The target was the regulatory protein YlbF from Brevibacillus.

Target sequence: MIDIPSELDMASLLYEADHLAIMINESQEVNDYLQTKQAMENDEKVLLYIQRFERKKLDYEEVQRFGKYHPDFHKVMAEIRELKQSYEALPTVREFKKAEASLDQLLYQVGRVIADSVSESVKVPSNNPIMEAMASGCGTGGSCGCGNKEKKHA

Starting minibinder: ESMLEKRAKENVKIAEEAVKEKEKKGGLSKKEKERIAIQKEALKKYKEKADKGEGFINAYLIGFVIILAN

Co-folded model of the target and the binder:
Amino acid sequence: MIDIPSELDMASLLYEADHLAIMINESQEVNDYLQTKQAMENDEKVLLYIQRFERKKLDYEEVQRFGKYHPDFHKVMAEIRELKQSYEALPTVREFKKAEASLDQLLYQVGRVIADSVSESVKVPSNNPIMEAMASGCGTGGSCGCGNKEKKHA
Amino acid sequence: ESMLEKRAKENVKIAEEAVKEKEKKGGLSKKEKERIAIQKEALKKYKEKADKGEGFINAYLIGFVIILAN
């Protein structure tokens, strides 16, 4: 309901968003996220990979001091990438990533509903629609981000 | 720190920047200043919670809503 007065809408909107977050926190997706996160954080293999990341972080900082001219720059970056891939293959990490993806999907669906409600703001201010369109400049300048392949005749 | 916790903090950061930019435009009425103050207080609250690893869902949604409002 995007036609609500802005002040009342803001306070009420934030209250409803907080209430919605509480409902989401009670969902199975959040429970699975927290359970798998705890299991991952208690996993001894994960702890070993974290230690390896800390050592590589030191190597990364050394490389960053010399910039991309450091002879090991690409080697260090490749080692960090491989370490991340091995870490993500750990069973507890994989379970956490699955739970995270499920929660991410839930949050995305919630956000999409909210965004769709906002995008129904076709009830624009009576005096601003023409001015805002002109201020956008996409039809006049082409430098406002409309420099991509938009059709001029469509 | 997980991808979702990072995204929640990013939403708060983007929302803070949007509020700051809106505040900079000037010509703000009393109601607009009050709305900005409400947004700032909410962002401060949930940013602090998110830094503790708590309430990242709240921070995510509050940040997202404020971004959309601005």
């Amino acid at each position: 309901m995007i036609d609500i007065p802005s002040e009342l809408d803001m306070a009420s909107l934030l209250y409803e968003a907080d209430h919605l977050a509480i409902m989401i926190n009670e969902s199975q997706e959040v429970n699975d996220y927290l359970q798998t996160k705890q299991a991952m954080e208690n996993d001894e293999k994960v702890l070993l990979y974290i230690q390896r990341f800390e050592r590589k972080k030191l190597d990364y900082e050394e490389v960053q001091r010399f910039g991309k001219y450091h002879p090991d720059f690409h080697k260090v970056m490749a080692e960090i990438r491989e370490l991340k891939q091995s870490y993500e293959a750990l069973p507890t990490v994989r379970e956490f990533k699955k739970a995270e993806a499920s929660l991410d999907q839930l949050l995305y669906q919630v956000g999409r509903v909210i965004a769709d409600s906002v995008s129904e703001s076709v009830k624009v201010p009576s005096n601003n629609p023409i001015m805002e369109a002109m201020a956008s400049g996409c039809g006049t300048g082409g430098s406002c981000g409309c420099g991509n392949k938009e059709k001029k005749h469509a | 720190e997980s991808m979702l916790e990072k995204r929640a903090k990013e939403n708060v950061k983007i929302a803070e920047e949007a509020v700051k930019e809106k505040e900079k435009k000037g010509g703000l009425s009393k109601k607009e200043k009050e709305r900005i103050a409400i947004q700032k207080e909410a962002l401060k609250k949930y940013k602090e919670k998110a830094d503790k690893g708590e309430g990242f869902i709240n921070a995510y949604l509050i940040g997202f809503v404020i971004i959309l409002a601005n």

Every structure and binding outcome described here was predicted by computation, and nothing was measured.

## Design 1

The binder received Lys31→Arg/Gln39→Met/Phe56→Tyr/Ile57→Phe. In its second helix, Lys31 had no steady partner and Gln39 lay against the target's Met10. In its third, Phe56 touched the target's Tyr33 and Leu103, while Ile57 sat among Ala21, Ile24, Asn25, Leu103 and Leu107.

The design scored below the starting binder, which remained the reference. It could not be placed reliably on the target. A ring may have crowded the enclosed site at binder position 57, but no mutation could be singled out.

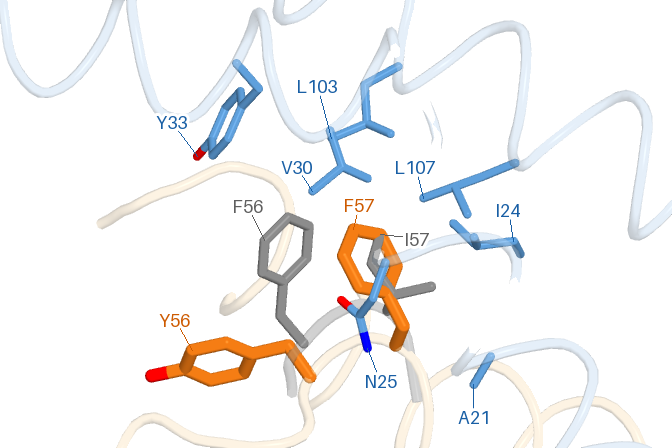
Ile57→Phe and Phe56→Tyr near the target's Ile24, Tyr33 and Leu103, with old side chains gray, new ones orange and target residues blue. In every panel, a dashed line is a polar contact in that particular model; the text follows the consensus of the predictions, so the two can differ.

## Design 2

Next came Ser2→Thr/Lys22→Arg/Gln39→Met/Asn58→Gln. Ser2, in the N-terminal loop, hydrogen-bonded to the target's Tyr33 and touched Phe96. Lys22 had no regular contact, Gln39 met the target's Met10, and Asn58 rested on its Ala21 while bonding to Asp18 and Asn25.

This combination scored above the reference and replaced it. Thr2 kept serine's contacts and added the target's Lys37, plausibly through its extra methyl group. Met39 stayed on Met10, Gln58 gave up only the Asp18 bond, and Arg22 remained free.

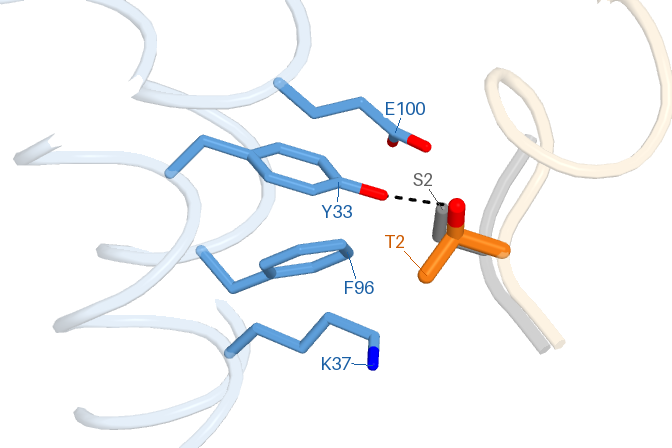
Ser2→Thr beside the target's Tyr33, Lys37, Phe96 and Glu100.

## Design 3

Ile62→Met changed a third-helix residue that lay on the target's Leu14 and Ala17. The mutation was predicted to be tolerated, and the reference stood. Methionine preserved both contacts and also reached the target's Asp18, though a nonpolar side chain probably had little to gain from a carboxylate.

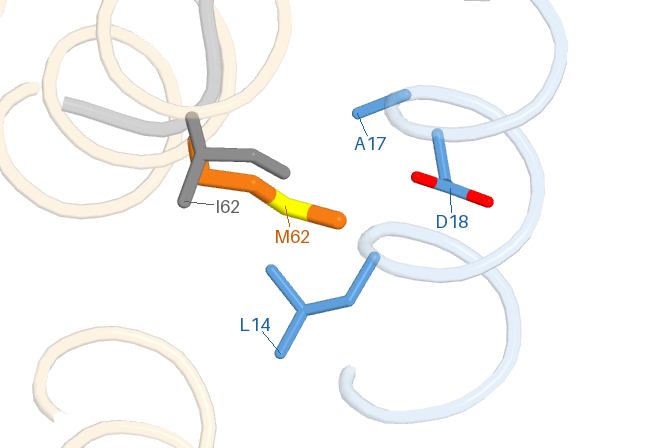
Ile62→Met with the target's Leu14, Ala17 and Asp18.

## Design 4

Near the end of the third helix, Ala69→Leu enlarged a residue that only grazed the target's Met10. It was predicted to be advantageous and was carried forward. Leucine reached both Met10 and Leu13 on the target, and the binder's Val65 picked up Ile114. The larger side chain probably covered surface that alanine had left open.

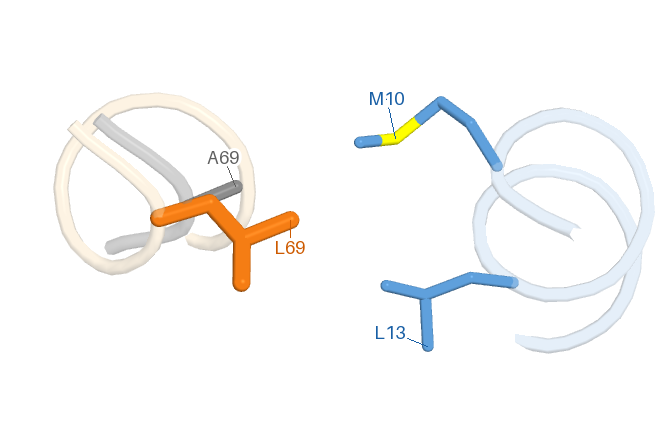
Ala69→Leu next to the target's Met10 and Leu13.

## Design 5

Glu5→Pro/Ile38→Tyr/Phe56→Tyr/Leu61→Tyr involved all three binder helices. Glu5 had formed a salt bridge with the target's Lys37. Ile38 had touched its Met10 and Ala11, Phe56 its Tyr33 and Leu103, and Leu61 its Leu20 and Ala21.

The set scored below the reference and was dropped. Tyr38 kept its partners, but Pro5 lost the salt bridge and Tyr56 had no steady contact. Tyr61 turned toward the target's Ile24, Leu107, Val110 and Ile114, bonding to the Leu107 backbone. The binder's Thr2 and Leu4 also lost packing, so a loosened N-terminal region may have outweighed the new contacts.

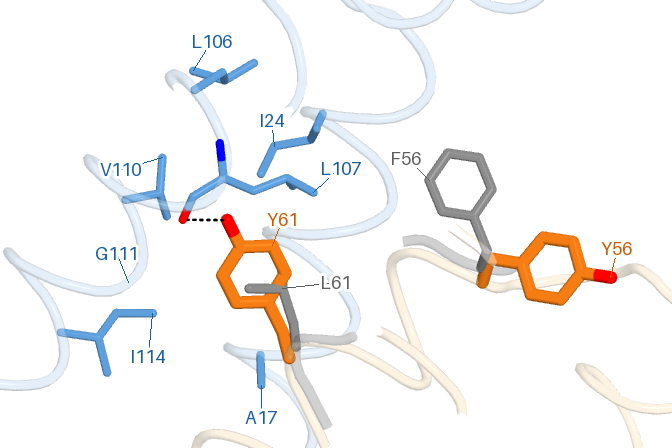
Leu61→Tyr and Phe56→Tyr, with target residues including Ile24, Leu107, Val110 and Ile114.

## Design 6

Glu16→Leu/Gly55→Ser altered the first helix and the loop before the third, where neither residue had a stable target contact. The pair scored above the reference, and both were kept.

Ser55 hydrogen-bonded to the target's Asn25, while the binder's Gln58 switched from Asn25 to Asp18. The binder's Leu4 and Phe56 each shed some packing. The new bond was a plausible benefit, but Leu16, though off the interface, could have helped by favoring a helix.

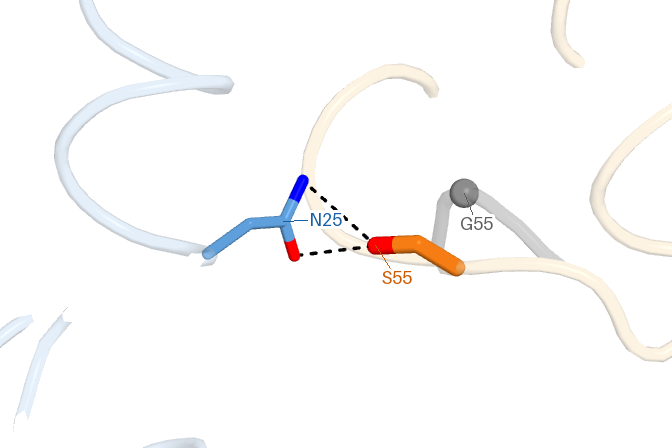
Gly55→Ser beside the target's Asn25.

## Design 7

Leu68→Phe put a ring where the third helix met the target's Ile114 and Ala115. The prediction was that this was damaging, so leucine stayed. Phenylalanine retained Ala115 but traded Ile114 for Val118, suggesting that the rigid ring fitted this nonpolar patch less well than a branched aliphatic side chain.

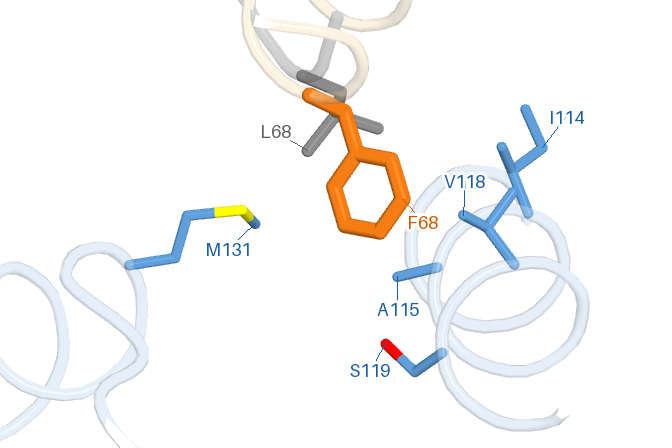
Leu68→Phe near the target's Ile114, Ala115 and Val118.

## Design 8

Lys6→Arg/Lys25→Glu changed two first-helix lysines without steady target partners. The design scored level with the reference and was not adopted. Neither new residue engaged the target, which probably explained why even a charge reversal mattered so little.

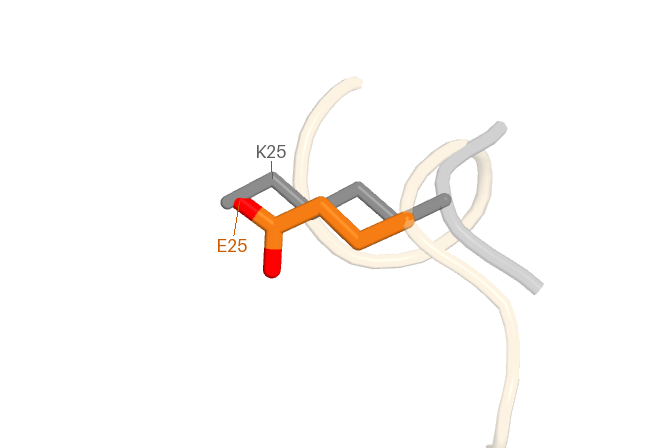
Lys25→Glu, with no target residue close enough to draw.

## Design 9

Leu61→Ile moved the branch point of a side chain resting on the target's Leu20 and Ala21. This was predicted to be tolerated, leaving the reference unchanged. Isoleucine contacted the target's Ala17, Ala21 and Ile24, and the binder's Ile62 gained Asp18. The site apparently accepted either aliphatic shape.

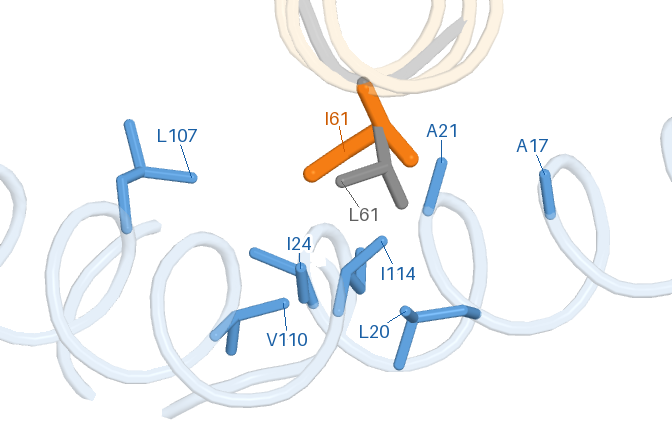
Leu61→Ile among target residues including Ala17, Leu20, Ala21 and Ile24.

## Design 10

In Glu5→Lys/Ile38→Val/Met39→Ile/Ala42→Ser, the first mutation replaced the partner of the target's Lys37. The others lay in the second helix, where Ile38 and Met39 covered the target's Met10, Ile38 also touched Ala11, and Ala42 brushed Leu14.

The design scored far below the reference and was discarded. Of the new residues, only Ile39 held a steady contact, with Met10. The binder's Thr2 lost packing against Tyr33 and Lys37, and its Leu69 lost Leu13. Repulsion between the two lysines and thinner packing around Met10 could both have contributed.

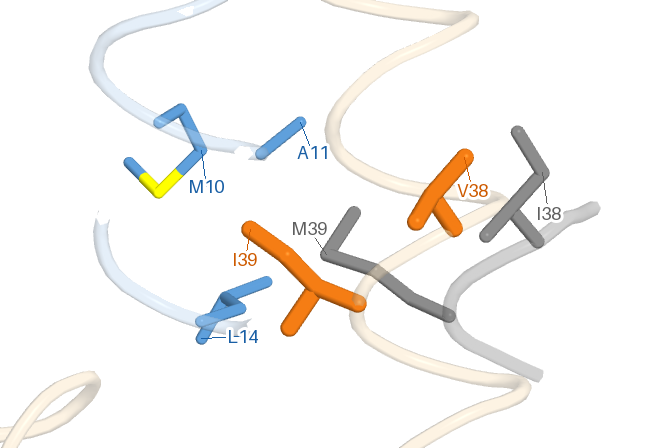
Met39→Ile and Ile38→Val by the target's Met10, Ala11 and Leu14.

## Design 11

Thr2→Ser restored the starting residue where threonine bonded to the target's Tyr33 and touched Lys37 and Phe96. On its own, this reversal scored below the reference, and Thr2 was retained.

Serine kept Tyr33 and Phe96 but lost Lys37, and a new bond from the binder's Glu5 to Tyr33 evidently did not compensate. This suggested that threonine's methyl group had contributed in Design 2.

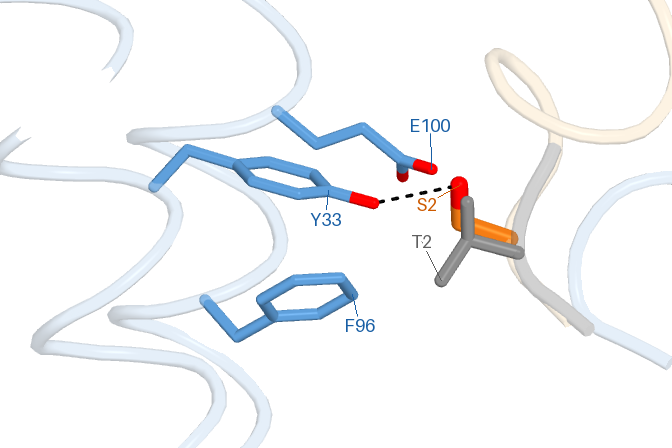
Thr2→Ser by the target's Tyr33, Phe96 and Glu100, with the old binder laid onto the new pose.

## Design 12

Ile57→Trp was made alone, at a position surrounded by the target's Ala21, Ile24, Asn25, Val30 and Leu107. It was predicted to be severely damaging and was rejected. No dependable binding pose emerged. The indole was probably too large for the pocket, in keeping with the suspicion about phenylalanine in Design 1.

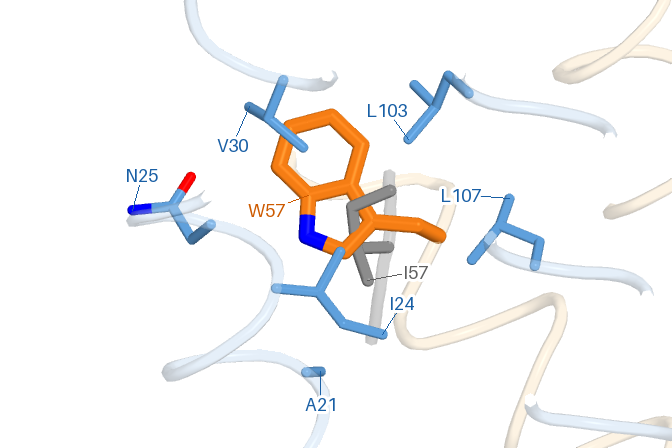
Ile57→Trp amid the target's Ala21, Ile24, Asn25, Val30, Leu103 and Leu107.

## Design 13

Glu1→Ser removed an acidic side chain at the binder's N-terminus that had no lasting target contact. Predicted to be advantageous, it became part of the reference. Ser1 found no partner either, and the binder's Gln58 merely switched from the target's Asp18 back to Asn25. The contacts did not explain the gain.

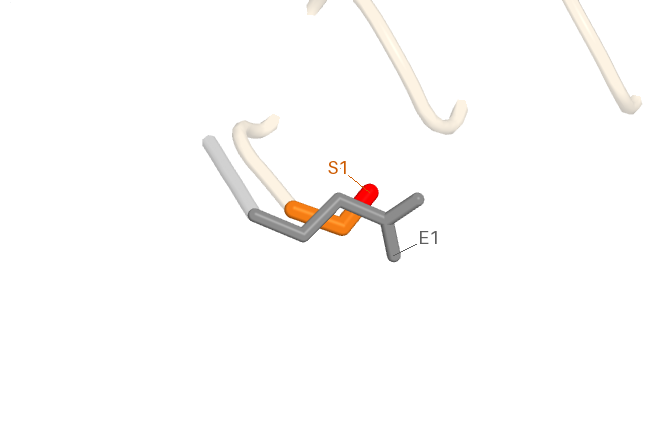
Glu1→Ser, with no target residue within drawing distance.

## Design 14

Arg22→Lys/Arg35→Lys concerned the target's N-terminal segment. By now Arg22 touched the target's Met1, while Arg35 lay against Ile4 and Met10 and bonded to the backbone of Pro5, Ser6 and Leu8.

The design scored on a par with the reference, so the arginines stayed. Only Lys35's contact with Met10 survived. Bonds to this possibly mobile loop seemed to be worth little.

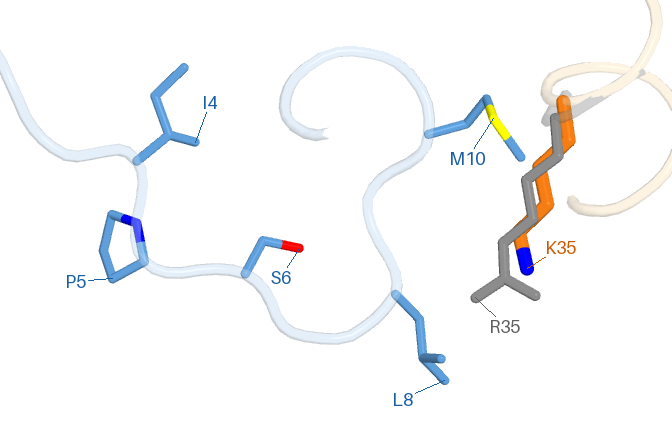
Arg35→Lys alongside the target's Ile4, Pro5, Ser6, Leu8 and Met10.

## Design 15

Arg22→Ser/Ile38→Val/Leu61→Ser/Ile62→Arg followed. On the target, Arg22 had touched Met1, Ile38 had covered Met10 and Ala11, Leu61 had met Leu20 and Ala21, and Ile62 had rested on Ala17.

The result scored far below the reference and was set aside. The model gave no trustworthy complex. Placing a small polar residue and a charge against the target's nonpolar helix face was a likely cause, although the other mutations could not be excluded.

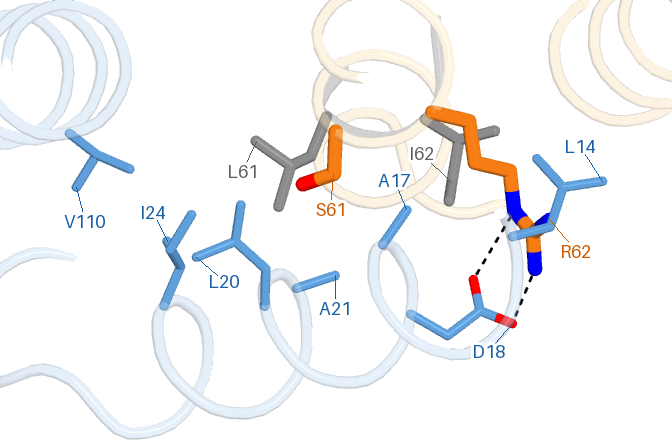
Leu61→Ser and Ile62→Arg near the target's Leu14, Ala17, Leu20 and Ala21.

## Design 16

Tyr46→Arg/Asn70→Gln replaced a second-helix tyrosine that touched and bonded to the target's Asp18, and a terminal residue that skimmed its Met1. The pair was predicted to be tolerated but was not kept. Arg46 formed a salt bridge with Asp18, Gln70 had no steady partner, and the binder's Ile62 lost Ala17. One polar interaction apparently stood in for another.

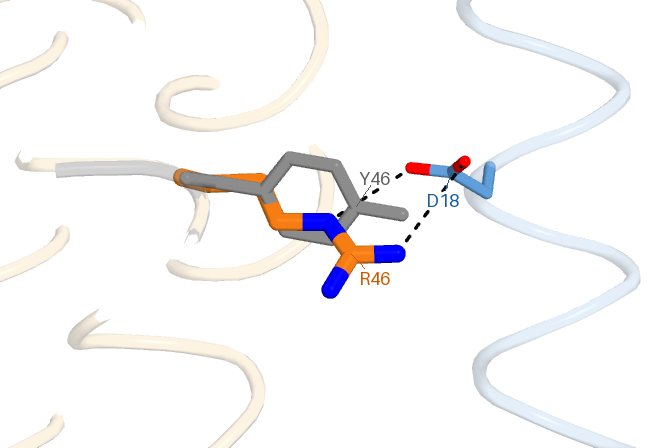
Tyr46→Arg with the target's Asp18.

## Design 17

Leu69→Val shortened a side chain lying on the target's Met10. It scored about the same as the reference, which kept leucine. Valine only brushed Met10 and Leu13, and the binder's Tyr46 lost packing on Asp18. The binder's Val65 gained Leu13, however, perhaps making up the difference.

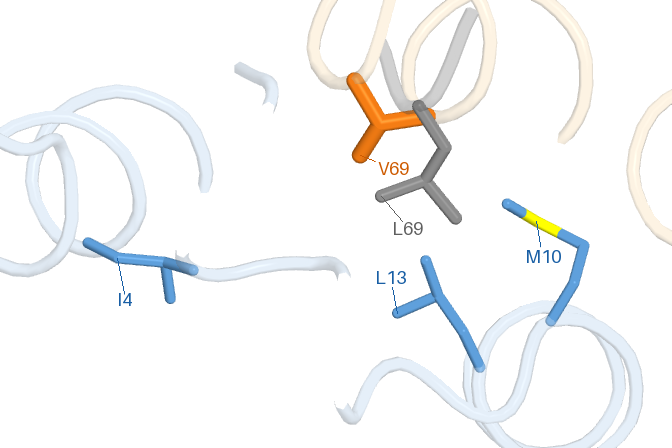
Leu69→Val near the target's Ile4, Met10 and Leu13.

## Design 18

Arg7→Tyr changed a first-helix residue whose starting salt bridge with the target's Asp104 had faded to a glancing contact. The mutation was predicted to be tolerated, and the reference was unchanged. Tyrosine engaged Asp104 just as lightly, so there was probably little to lose.

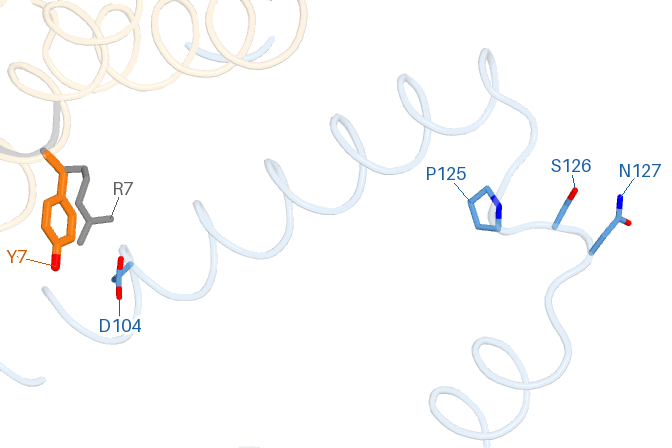
Arg7→Tyr near the target's Asp104, Pro125, Ser126 and Asn127.

## Design 19

Tyr46→His/Leu69→Gln altered binder residues that contacted the target's Asp18 and Met10, respectively. This design scored neither clearly above nor below the reference and was not taken up.

His46 scarcely reached Asp18, but the binder's Gln58 bonded to it instead. Gln69 lay on Met10 and Leu13, suggesting that this site did not demand a purely nonpolar residue. The binder's Val65 traded Ile114 for Leu13, and its Arg35 lost some backbone bonds.

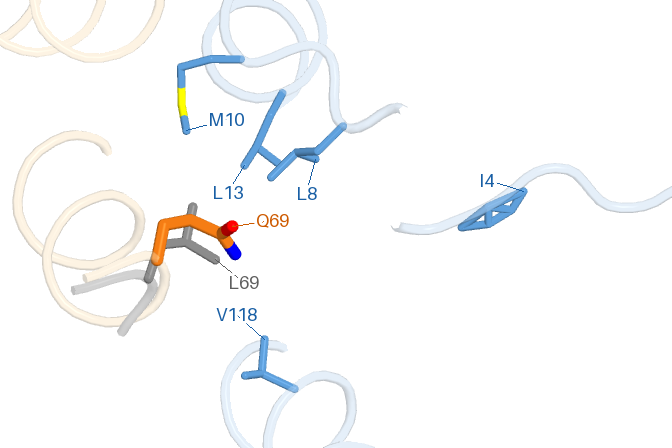
Leu69→Gln among the target's Ile4, Leu8, Met10, Leu13 and Val118.

## What the predictions favored

The best binder was Design 13, which carried Glu1→Ser/Ser2→Thr/Glu16→Leu/Lys22→Arg/Gln39→Met/Gly55→Ser/Asn58→Gln/Ala69→Leu. It scored far above the start, with a confidently predicted interface.

Final sequence: STMLEKRAKENVKIALEAVKEREKKGGLSKKEKERIAIMKEALKKYKEKADKGESFIQAYLIGFVIILLN

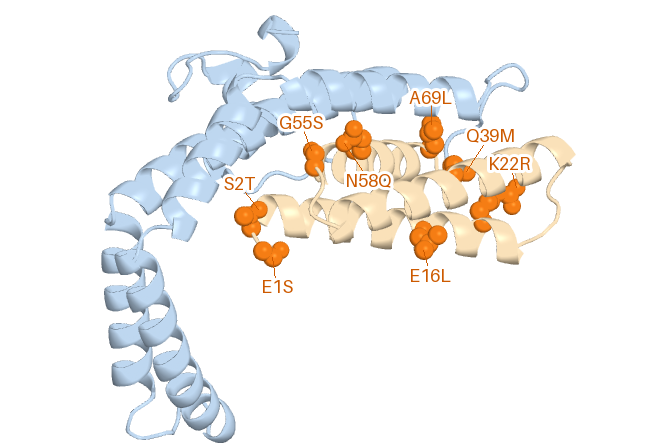
The final complex, with the target pale blue, the binder pale orange and side chains that differ from the start as orange spheres.

The predictions favored a largely nonpolar third helix on the binder, with Ile57 in the pocket by the target's Ile24 and Leu107, leucine or isoleucine at 61, isoleucine or methionine at 62, and Leu68 on the target's Ile114 and Ala115. The binder's Phe56, Tyr60, Phe64, Val65 and Ile66 completed this face. Its Ile38, Met39 and Leu69 covered the target's Met10, with position 69 preferring leucine to alanine but also accepting valine or glutamine.

At the binder's N-terminus, the predictions preferred Ser1 to glutamate and Thr2 to serine. Its Met3 and Leu4 lay against the target's Glu100 and Asp104, and Glu5 paired with Lys37. Binder Ser55 and Gln58 offered hydrogen bonds to the target's Asn25, although neither they nor Glu5 were tested alone. Binder positions 7, 35 and 46 were more forgiving.

The clearest things to avoid were tryptophan at binder position 57 and phenylalanine at 68. On the weaker evidence of combined mutations, the predictions also disfavored losing Glu5, shrinking Ile38, putting tyrosine at 56, and placing polar or charged residues at 61 and 62.